# Redesigning an antibody Fv against glutathione S-transferase

The target is glutathione S-transferase, from the BOP clade of primates; the sequence may be one domain of it.

Target sequence: MSSSSTSGSAEPAAAVRVLGSWTSPFVMRVVVALKLKGVEEYELLQETRGKKSELLLRSNPVHKKIPVLLHHGKPLAESLIIVEYIDEVWPASDGAPAILPRDPYCRAVERFWAQYIDDKFPRGTRVLRGTVAGEEPWLKCPPL

Starting design, an antibody Fv (VH and VL), with residues numbered sequentially along each chain: VH: QVQLQESGAEVMKPGASVKISCKATGYISNNRVIEWMKQRPGGGLEYIGEIAINDGYTYYNEKFKGKATFTADTSSNTAYMQLSSLTSEDSAVYYCARLVGQRFYWGQGTTLTVSS VL: DIELTQSPATLSVTPGDSVSLSCRASQSVDNVLHWYQQKSHEPPRLLIKYANQLESGIPSRFSGSGSGTDFTLSINSVETEDFGMYFCGQRLVLPFTFGGGTKLEIK

The predicted pose of the binder on its target:
């Protein structure tokens, strides 16, 4: 296969870009995931308060919300989906841990609780330790 | 500390090719992207494109397709830009740059002179 | 490609003067417009990011304003170290583009 073949269209950017705001807990979820993977060479494009950028509207036309990850120019929305994508693109290695467990059941359980937190605490406000004292999670991933 | 060290100045004849290097040191990330810019005498900067060192993914500004070719050596954390079929219009300072922690870091520049 | 037009091309001032440099984009770049300073034989240095955010370590006499297509870099009370070239650059749309520059020189 010739590496010199000329495509008729511009190739997407090599850089990772995040459409977001430093004050959004959902954007911070993505930023933390990137940091955990040692992917700190990305550009955060800060959305202006009160006005959605043309890039955001093109990149997430369905919900028109941040965060959006642009990787190789391809947009991906929804912070938890983005985190899973990051976990897959940059798999676990020395110094870059897995974000989700490999075991399918444990993986599903973690995703369930992440969604539960988003549904019950939409600002991403941390639940204080002990706010559900005496209550055991009915759905658990066994140790290891 | 993040640093970019470019290869030294080059004097080339028209029609030749040249390869400019950009070695990244300091912070090591799993997504190392090197951007390339051209600056002709008189000050204008032009974005040539970029390469992700870790996976070899590239973007080229259409204006430079066929002129510039990016490669990288992951083990030495070095990006390369080859400029082909040199003309006097290629005489310029060439910069590499890197975005780390939302801060932009530039190499010192490589001066290319193409003369007959 | 988004064209950035800077004006004036040259600005001659005395230290202590306050100045404004203009950058106009051929289409909206939202707030993804950065300002750079370049002194002779040096790479550019980022001054202002996202139209109005002062980069760490840059003196507060520098400020930026504008959005969309019209942007201004302001220098309050120019100091002797401020003479040099100033460029605007947009990073909203690939390929990224730069203005032709404004030379700030001593009168």
């Amino acid at each position: 296969m010739s590496s010199s073949s000329t495509s008729g269209s511009a190739e997407p950017a090599a850089a990772v870009r995040v459409l977001g705001s430093w004050t959004s807990p959902f954007v911070m979820r993505v930023v933390v995931a990137l940091k955990l993977k040692g992917v700190e060479e990305y550009e955060l494009l800060q959305e202006t308060r009160g006005k959605k950028s043309e890039l955001l509207l093109r990149s997430n036309p369905v919900h028109k919300k941040i965060p959006v990850l642009l990787h190789h120019g391809k947009p991906l929305a929804e912070s938890l989906i983005i985190v899973e994508y990051i976990d897959e693109v940059w798999p676990a290695s020395d110094g870059a841990p897995a974000i989700l467990p490999r075991d399918p059941y444990c993986r599903a359980v973690e995703r369930f609780w992440a969604q539960y937190i988003d549904d019950k605490f939409p600002r991403g406000t941390r639940v204080l330790r002990g706010t559900v004292a005496g209550e055991e999670p009915w759905l658990k991933c066994p140790p290891l | 500390q993040v640093q970019l060290q470019e290869s030294g100045a080059e004097v080339m004849k028209p029609g030749a090719s040249v390869k400019i290097s950009c070695k990244a040191t300091g912070y090591i990330s799993n997504n190392r992207v090197i951007e390339w810019m051209k600056q002709r005498p008189g000050g204008g900067l032009e974005y040539i494109g970029e390469i992700a060192i870790n996976d070899g993914y590239t973007y080229y500004n259409e204006k430079f397709k066929g002129k510039a070719t990016f490669t990288a050596d992951t083990s030495s954390n070095t990006a390369y830009m080859q400029l082909s079929s040199l003309t006097s219009e290629d005489s310029a300072v060439y910069y590499c740059a890197r975005l780390v922690g939302q801060r932009f870091y530039w190499g010192q520049g490589t001066t290319l002179t193409v003369s007959s | 490609d988004i064209e950035l037009t800077q004006s004036p091309a040259t600005l001659s001032v005395t230290p202590g003067d306050s100045v404004s440099l203009s950058c106009r984009a051929s289409q909206s770049v939202d707030n993804v417009l950065h300002w750079y300073q370049q002194k002779s034989h040096e790479p550019p240095r980022l001054l202002i990011k996202y139209a109005n955010q002062l980069e760490s370590g840059i003196p507060s006499r520098f400020s930026g304003s504008g959005s969309g297509t019209d942007f201004t870099l302001s220098i309050n009370s120019v100091e002797t170290e401020d003479f040099g070239m100033y460029f605007c650059g947009q990073r909203l749309v690939l390929p990224f583009t730069f203005g032709g520059g404004t030379k700030l020189e001593i009168k």

Every structure here, and every statement that a design binds better or worse, is a computational prediction, not a measurement.

## Heavy tyrosine 27 to threonine, heavy asparagine 31 to tryptophan

Following these two substitutions, the target is predicted to be bound worse than by the starting design, which remains the best design so far. Both positions are in the first heavy loop. Tyr27 hydrogen-bonds to target Glu40 and rests against it. Asn31 lies against target Val39 and Trp90, and its side chain hydrogen-bonds to the backbone of target Glu41. The model places neither new side chain reliably, so their contacts are unknown. A plausible reason for the loss is that tryptophan lacks the amide group that asparagine offers to the Glu41 backbone. The pair cannot show how much threonine 27 contributes.

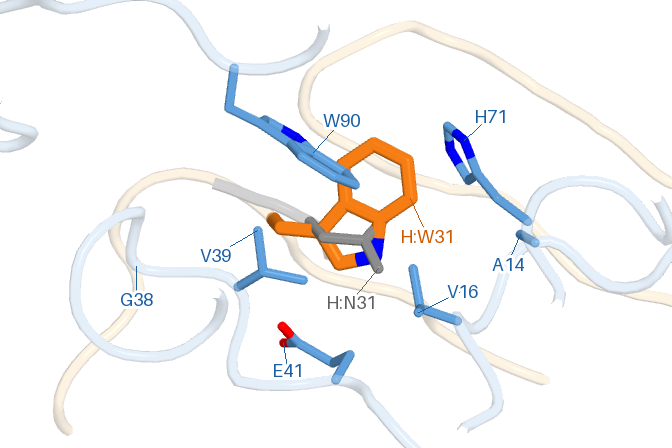
Close-up of heavy asparagine 31 to tryptophan, with the old side chain gray, the new one orange and target residues Ala14, Val16, Gly38, Val39, Glu41, His71 and Trp90 blue. Here and below, any dashes link polar atoms that lie close in one sampled model; the text follows the consensus of the predictions, so the two can differ.

## Heavy serine 29 to tyrosine, light leucine 92 to isoleucine

Our model suggests that this pair strongly hinders recognition of the target, so the starting design stays in place. Heavy Ser29, in the first heavy loop, hydrogen-bonds to target Glu41 and sits against it. Light Leu92, in the third light loop, uses its backbone to hydrogen-bond to target Arg17 while its side chain rests on target Leu55. Neither replacement has a dependable modelled position. Tyrosine keeps a hydroxyl group but is far bulkier than serine, and size is the likelier problem there. Isoleucine, close to leucine in size and greasiness, cannot be cleared or blamed from this design alone.

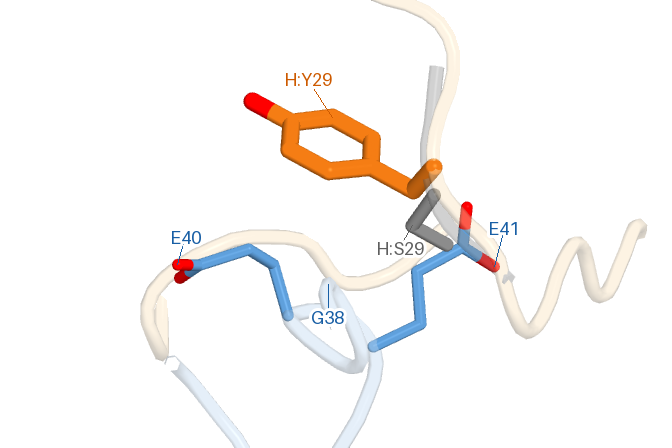
Close-up of heavy serine 29 to tyrosine, with target residues Gly38, Glu40 and Glu41.

## Heavy tyrosine 59 to arginine, heavy valine 100 to leucine

As a result of these substitutions, predicted affinity decreases by a large margin, and the starting design is kept. Tyr59, in the second heavy loop, lies against target Glu11. Val100, in the third heavy loop, lies against target Glu41. The new side chains are not placed with confidence. Arginine carries the charge opposite to Glu11, so simple attraction would not predict this result; the loss of tyrosine's broad aromatic ring may matter more. The two changes arrive together, and the share owed to leucine 100 is open.

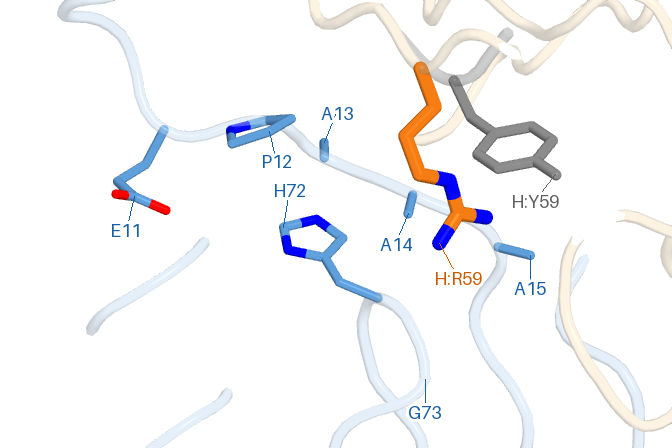
Close-up of heavy tyrosine 59 to arginine, with target residues Glu11, Pro12, Ala13, Ala14, Ala15, His72 and Gly73.

## Heavy asparagine 31 to glycine, heavy tyrosine 57 to glutamate

The double variant is set against the best design so far, still the starting one, and its predicted binding is found to be far inferior. It is not carried forward. Asn31 contacts target Val39, Trp90 and the Glu41 backbone, as before. Tyr57, in the second heavy loop, rests on target Pro12 and His72. The model gives no reliable position for either new residue. Glycine has no side chain with which to replace asparagine's contacts, which probably costs binding. Glutamate also gives up an aromatic ring for a charged group, but its separate effect is not isolated.

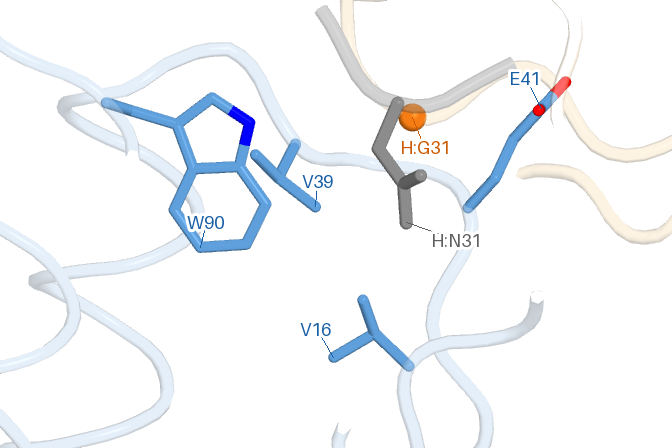
Close-up of heavy asparagine 31 to glycine, with target residues Val16, Val39, Glu41 and Trp90.

## Heavy glycine 101 to lysine, light leucine 94 to glycine

Following these substitutions, the target is predicted to be bound better than by the starting design. Both are carried forward, and this becomes the best design so far. Heavy residue 101, in the third heavy loop, keeps its backbone-to-backbone hydrogen bond with target Glu40. In the third light loop, Leu94 rests on target Ala13; glycine gives up that contact and instead forms a backbone-to-backbone hydrogen bond with target Ala10. Nearby, light Phe96 now also reaches target Pro12, while heavy Val33 loses its contact with target Ala15. Lysine's positive charge may suit the acidic surroundings of Glu40 and Glu41, though the pair does not separate its effect from that of glycine 94.

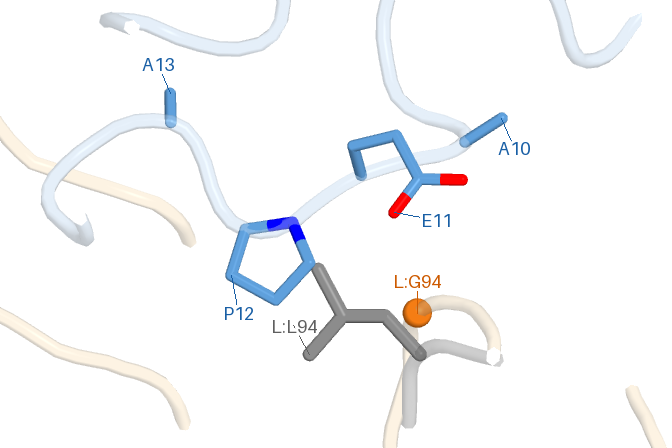
Close-up of light leucine 94 to glycine, with target residues Ala10, Glu11, Pro12 and Ala13.

## Heavy asparagine 30 to lysine, light arginine 91 to asparagine

Our model suggests that this pair severely hinders recognition of the target, so neither change is kept. Heavy Asn30, in the first heavy loop, hydrogen-bonds through its side chain to the backbone of target Lys37, and through its backbone to that of target Gly38. Light Arg91, in the third light loop, forms a salt bridge with target Glu43 and a backbone hydrogen bond to target Arg17. The replacements have no trustworthy modelled contacts. Asparagine is uncharged and cannot restore the salt bridge with Glu43, a likely part of the loss. Lysine 30 may contribute too.

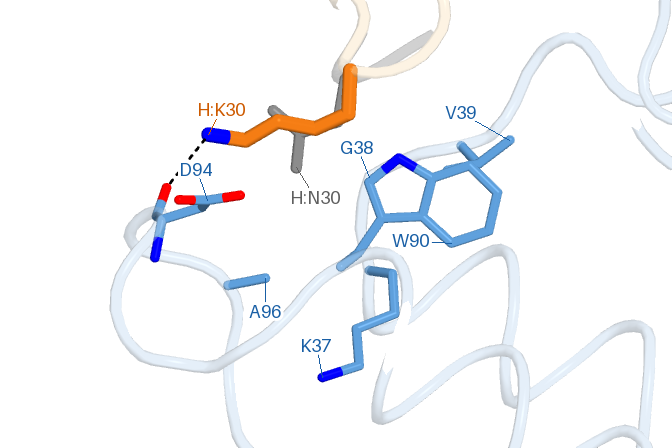
Close-up of heavy asparagine 30 to lysine, with target residues Lys37, Gly38, Val39, Trp90, Asp94 and Ala96.

## Heavy glutamine 102 to leucine, light phenylalanine 96 to glutamate

As a result of these substitutions, predicted affinity decreases, and the best design so far is unchanged. Gln102, in the third heavy loop, hydrogen-bonds through its side chain to the backbone of target Tyr42 and Leu44. Leucine loses both bonds and rests on target Glu43 instead. Light Phe96 lies against target Pro12 and Arg17, whereas glutamate has no steady contact with the target. Elsewhere, heavy Arg32 loses its contact with target Glu41, light Tyr50 loses its hydrogen bond to the Leu44 backbone, and light Arg91 now sits near the like charge of target Arg17. A plausible reason for the decline is that leucine's side chain cannot hydrogen-bond, but glutamate 96 may be equally responsible.

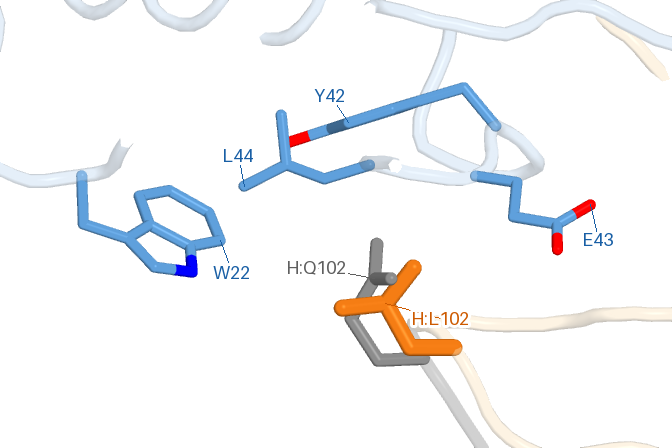
Close-up of heavy glutamine 102 to leucine, with target residues Trp22, Tyr42, Glu43 and Leu44.

## Heavy alanine 52 to serine, light glycine 94 to alanine

The double variant is set against the best design so far, and its predicted binding is found to be indistinguishable. The best design therefore keeps Ala52 and Gly94. Heavy residue 52, in the second heavy loop, makes only slight contact with target Ala14 as either alanine or serine. At light position 94, alanine gives up the backbone hydrogen bond with target Ala10 and rests on target Pro12. One modest contact may simply stand in for another, although opposing effects from the two changes cannot be excluded.

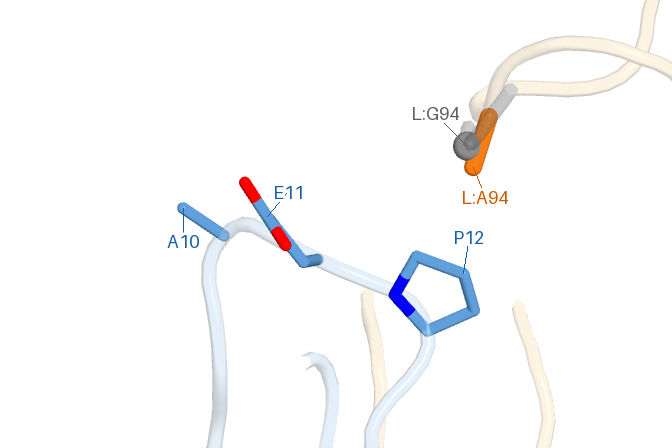
Close-up of light glycine 94 to alanine, with target residues Ala10, Glu11 and Pro12.

## Heavy serine 29 to glycine, light arginine 91 to isoleucine

Following these substitutions, the target is predicted to be bound far worse than by the best design so far, which is retained. In that design, heavy Ser29 hydrogen-bonds through its side chain to the backbone of target Gly38 and rests on target Glu41. Light Arg91 holds its salt bridge with target Glu43 and its backbone hydrogen bond to target Arg17. Neither new residue is confidently placed. Isoleucine, like asparagine at the same position, has no charge to pair with Glu43, which may explain much of the drop. Glycine also removes serine's hydroxyl, and the two losses cannot be told apart.

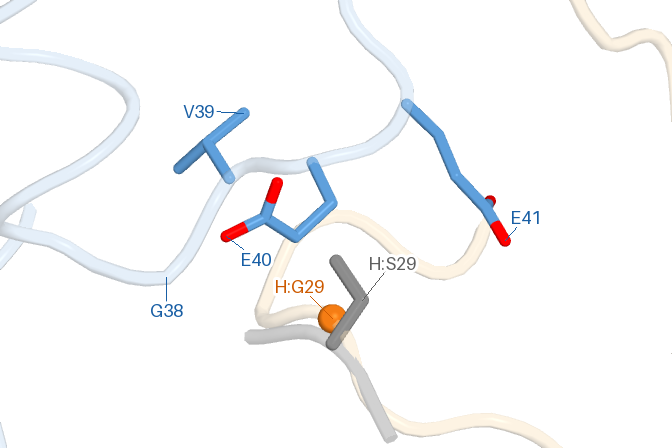
Close-up of heavy serine 29 to glycine, with target residues Gly38, Val39, Glu40 and Glu41.

## Heavy arginine 32 to leucine, light phenylalanine 96 to tyrosine

Our model suggests that this pair does not affect recognition of the target, and neither change is carried forward. Heavy Arg32, in the first heavy loop, lies against target Glu41; leucine leaves only a faint contact. Light Tyr96 still rests on target Pro12 but no longer on Arg17. Around them, heavy Ser29 exchanges its hydrogen bond to the Gly38 backbone for one to Glu41, and heavy Arg98 no longer lies against Glu41. Tyrosine preserves the aromatic ring, which may be why this exchange is tolerated at position 96.

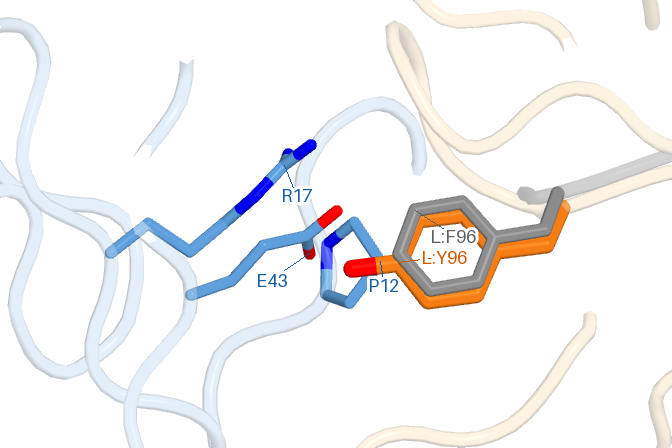
Close-up of light phenylalanine 96 to tyrosine, with target residues Pro12, Arg17 and Glu43.

## Heavy serine 29 to asparagine, light leucine 92 to phenylalanine

As a result of these substitutions, predicted affinity decreases, and the best design so far stands. The direct contacts do not explain why. Asparagine 29 keeps the hydrogen bond to the target Gly38 backbone and the contact with Glu41. Phenylalanine 92 keeps the backbone hydrogen bond to target Arg17 and the contact with Leu55. The losses lie elsewhere: heavy Arg32 leaves Glu41, heavy Gln102 drops its bond to the Leu44 backbone, and light Asp30 leaves target Ser53. Both new side chains are larger than the old ones, so slight crowding is possible.

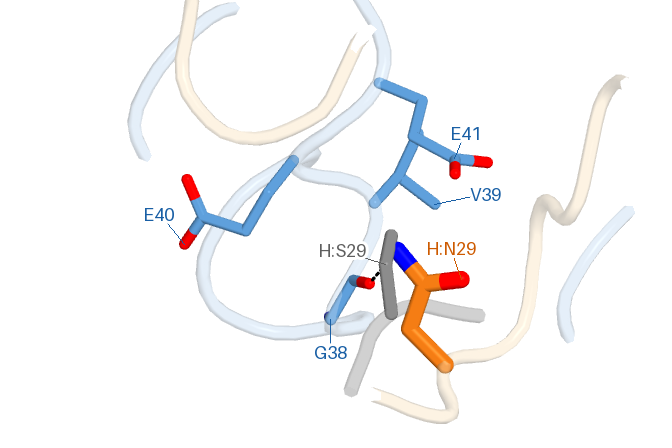
Close-up of heavy serine 29 to asparagine, with target residues Gly38, Val39, Glu40 and Glu41.

## Heavy serine 29 to leucine, heavy tyrosine 57 to phenylalanine

The double variant is set against the best design so far, and its predicted binding is found to be inferior. It is set aside. Leucine 29 has no steady contact with the target, whereas serine bonds to the Gly38 backbone and touches Glu41. Phenylalanine 57 still rests on target Ala13 and His72, just as tyrosine does. Heavy Asn31 gains contact with target Trp90, but heavy Tyr27 loses its bond and contact with Glu40, and Gln102 loses its bond to the Leu44 backbone. Leucine's inability to hydrogen-bond through its side chain is a reasonable suspect, though the change at 57 is not excluded.

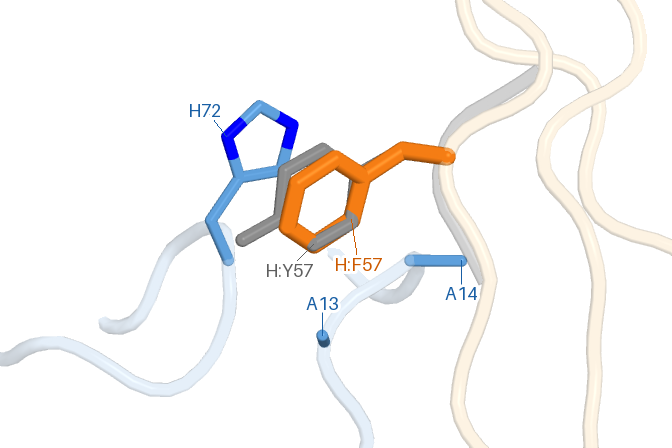
Close-up of heavy tyrosine 57 to phenylalanine, with target residues Ala13, Ala14 and His72.

## Heavy arginine 32 to leucine, heavy isoleucine 53 to valine

Following these substitutions, the target is predicted to be bound better than by the best design so far. Both are carried forward into a new best design. The contacts do not account for the gain. Leucine 32 has only a faint contact with target Glu41, where arginine rests firmly. Residue 53, in the second heavy loop, has no steady target contact as isoleucine or valine. Ser29 again trades the Gly38 backbone for Glu41, and Arg98 again loses its contact with Glu41. Leucine 32 came out neutral alongside tyrosine 96, so valine 53 may help, but neither pairing isolates it.

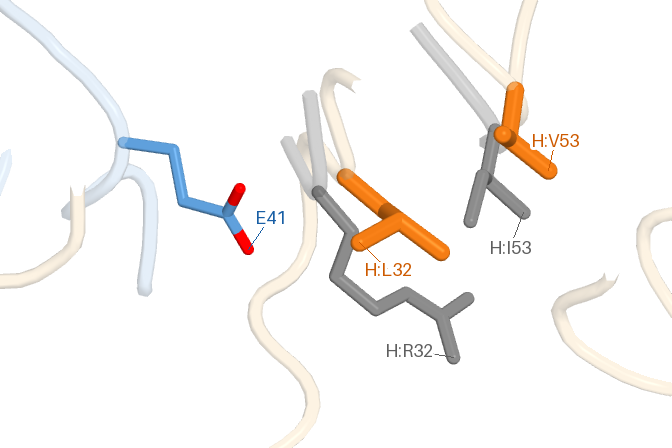
Close-up of heavy arginine 32 to leucine and heavy isoleucine 53 to valine, with target residue Glu41.

## Heavy valine 100 to leucine, light valine 93 to glutamate

Our model suggests that this pair enhances recognition of the target. Both substitutions are kept, giving a new best design. Valine 100 lies against target Glu41; leucine, a larger side chain, lies against both Glu40 and Glu41, which may help. Light residue 93, in the third light loop, shifts from a faint contact with target Ala10 and Glu11 to a faint one with target Arg58. Leucine 100 also appears in the much weaker design with arginine 59, so it is not harmful in every setting, and suspicion there falls more on arginine.

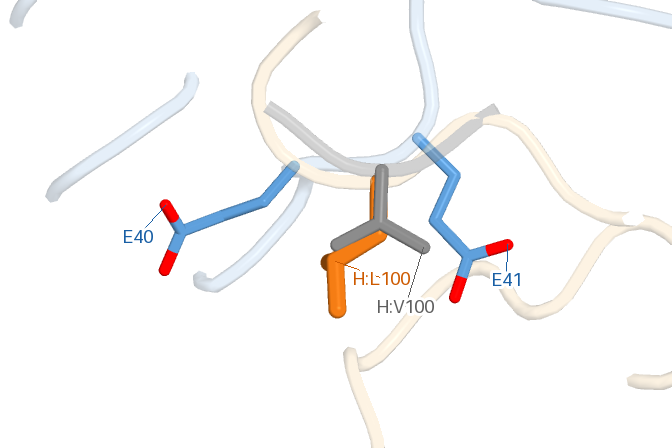
Close-up of heavy valine 100 to leucine, with target residues Glu40 and Glu41.

## The best design overall

The design with leucine 100 and glutamate 93 is the overall best, and is predicted to bind far better than the starting design. It also carries heavy leucine 32, valine 53 and lysine 101, and light glycine 94. Confidence in its modelled interface is moderate.

Final design, heavy and light chains: VH: QVQLQESGAEVMKPGASVKISCKATGYISNNLVIEWMKQRPGGGLEYIGEIAVNDGYTYYNEKFKGKATFTADTSSNTAYMQLSSLTSEDSAVYYCARLLKQRFYWGQGTTLTVSS VL: DIELTQSPATLSVTPGDSVSLSCRASQSVDNVLHWYQQKSHEPPRLLIKYANQLESGIPSRFSGSGSGTDFTLSINSVETEDFGMYFCGQRLEGPFTFGGGTKLEIK

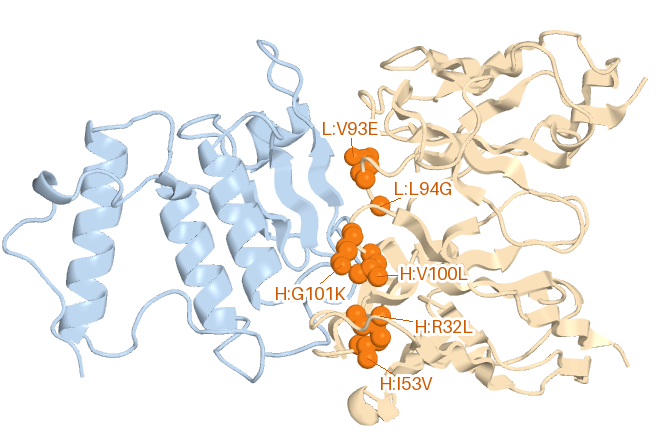
The whole final complex, with the target pale blue, the binder pale orange and the side chains that differ from the start shown as orange spheres.

## What this target wants from a binder

The predictions favor a heavy chain that follows the target's stretch from Lys37 to Leu44 with small or polar side chains in its first loop. At heavy 29, serine is the safest choice: tyrosine, glycine, asparagine and leucine all appear in weaker designs, though always with a partner change. Asparagine is favored at 30 and 31, where its side chain reaches target backbone. Lysine at 30, and tryptophan or glycine at 31, are best avoided on present evidence.

In the second heavy loop, the predictions favor aromatic rings at 57 and 59, near Pro12 and His72; the charged replacements tried there come with large losses. In the third, they favor glutamine at 102 for the Tyr42 and Leu44 backbone, while leucine at 100 and lysine at 101 both sit in the best design beside acidic Glu40.

On the light chain, arginine 91 deserves protection, because it pairs with Glu43 and both uncharged replacements accompany large losses. An aromatic residue suits position 96, where glutamate is doubtful. Leucine is the prudent choice at 92, and position 94 accepts glycine or alanine. Because every design changes two residues at once, testing the substitutions singly would be the most informative next step.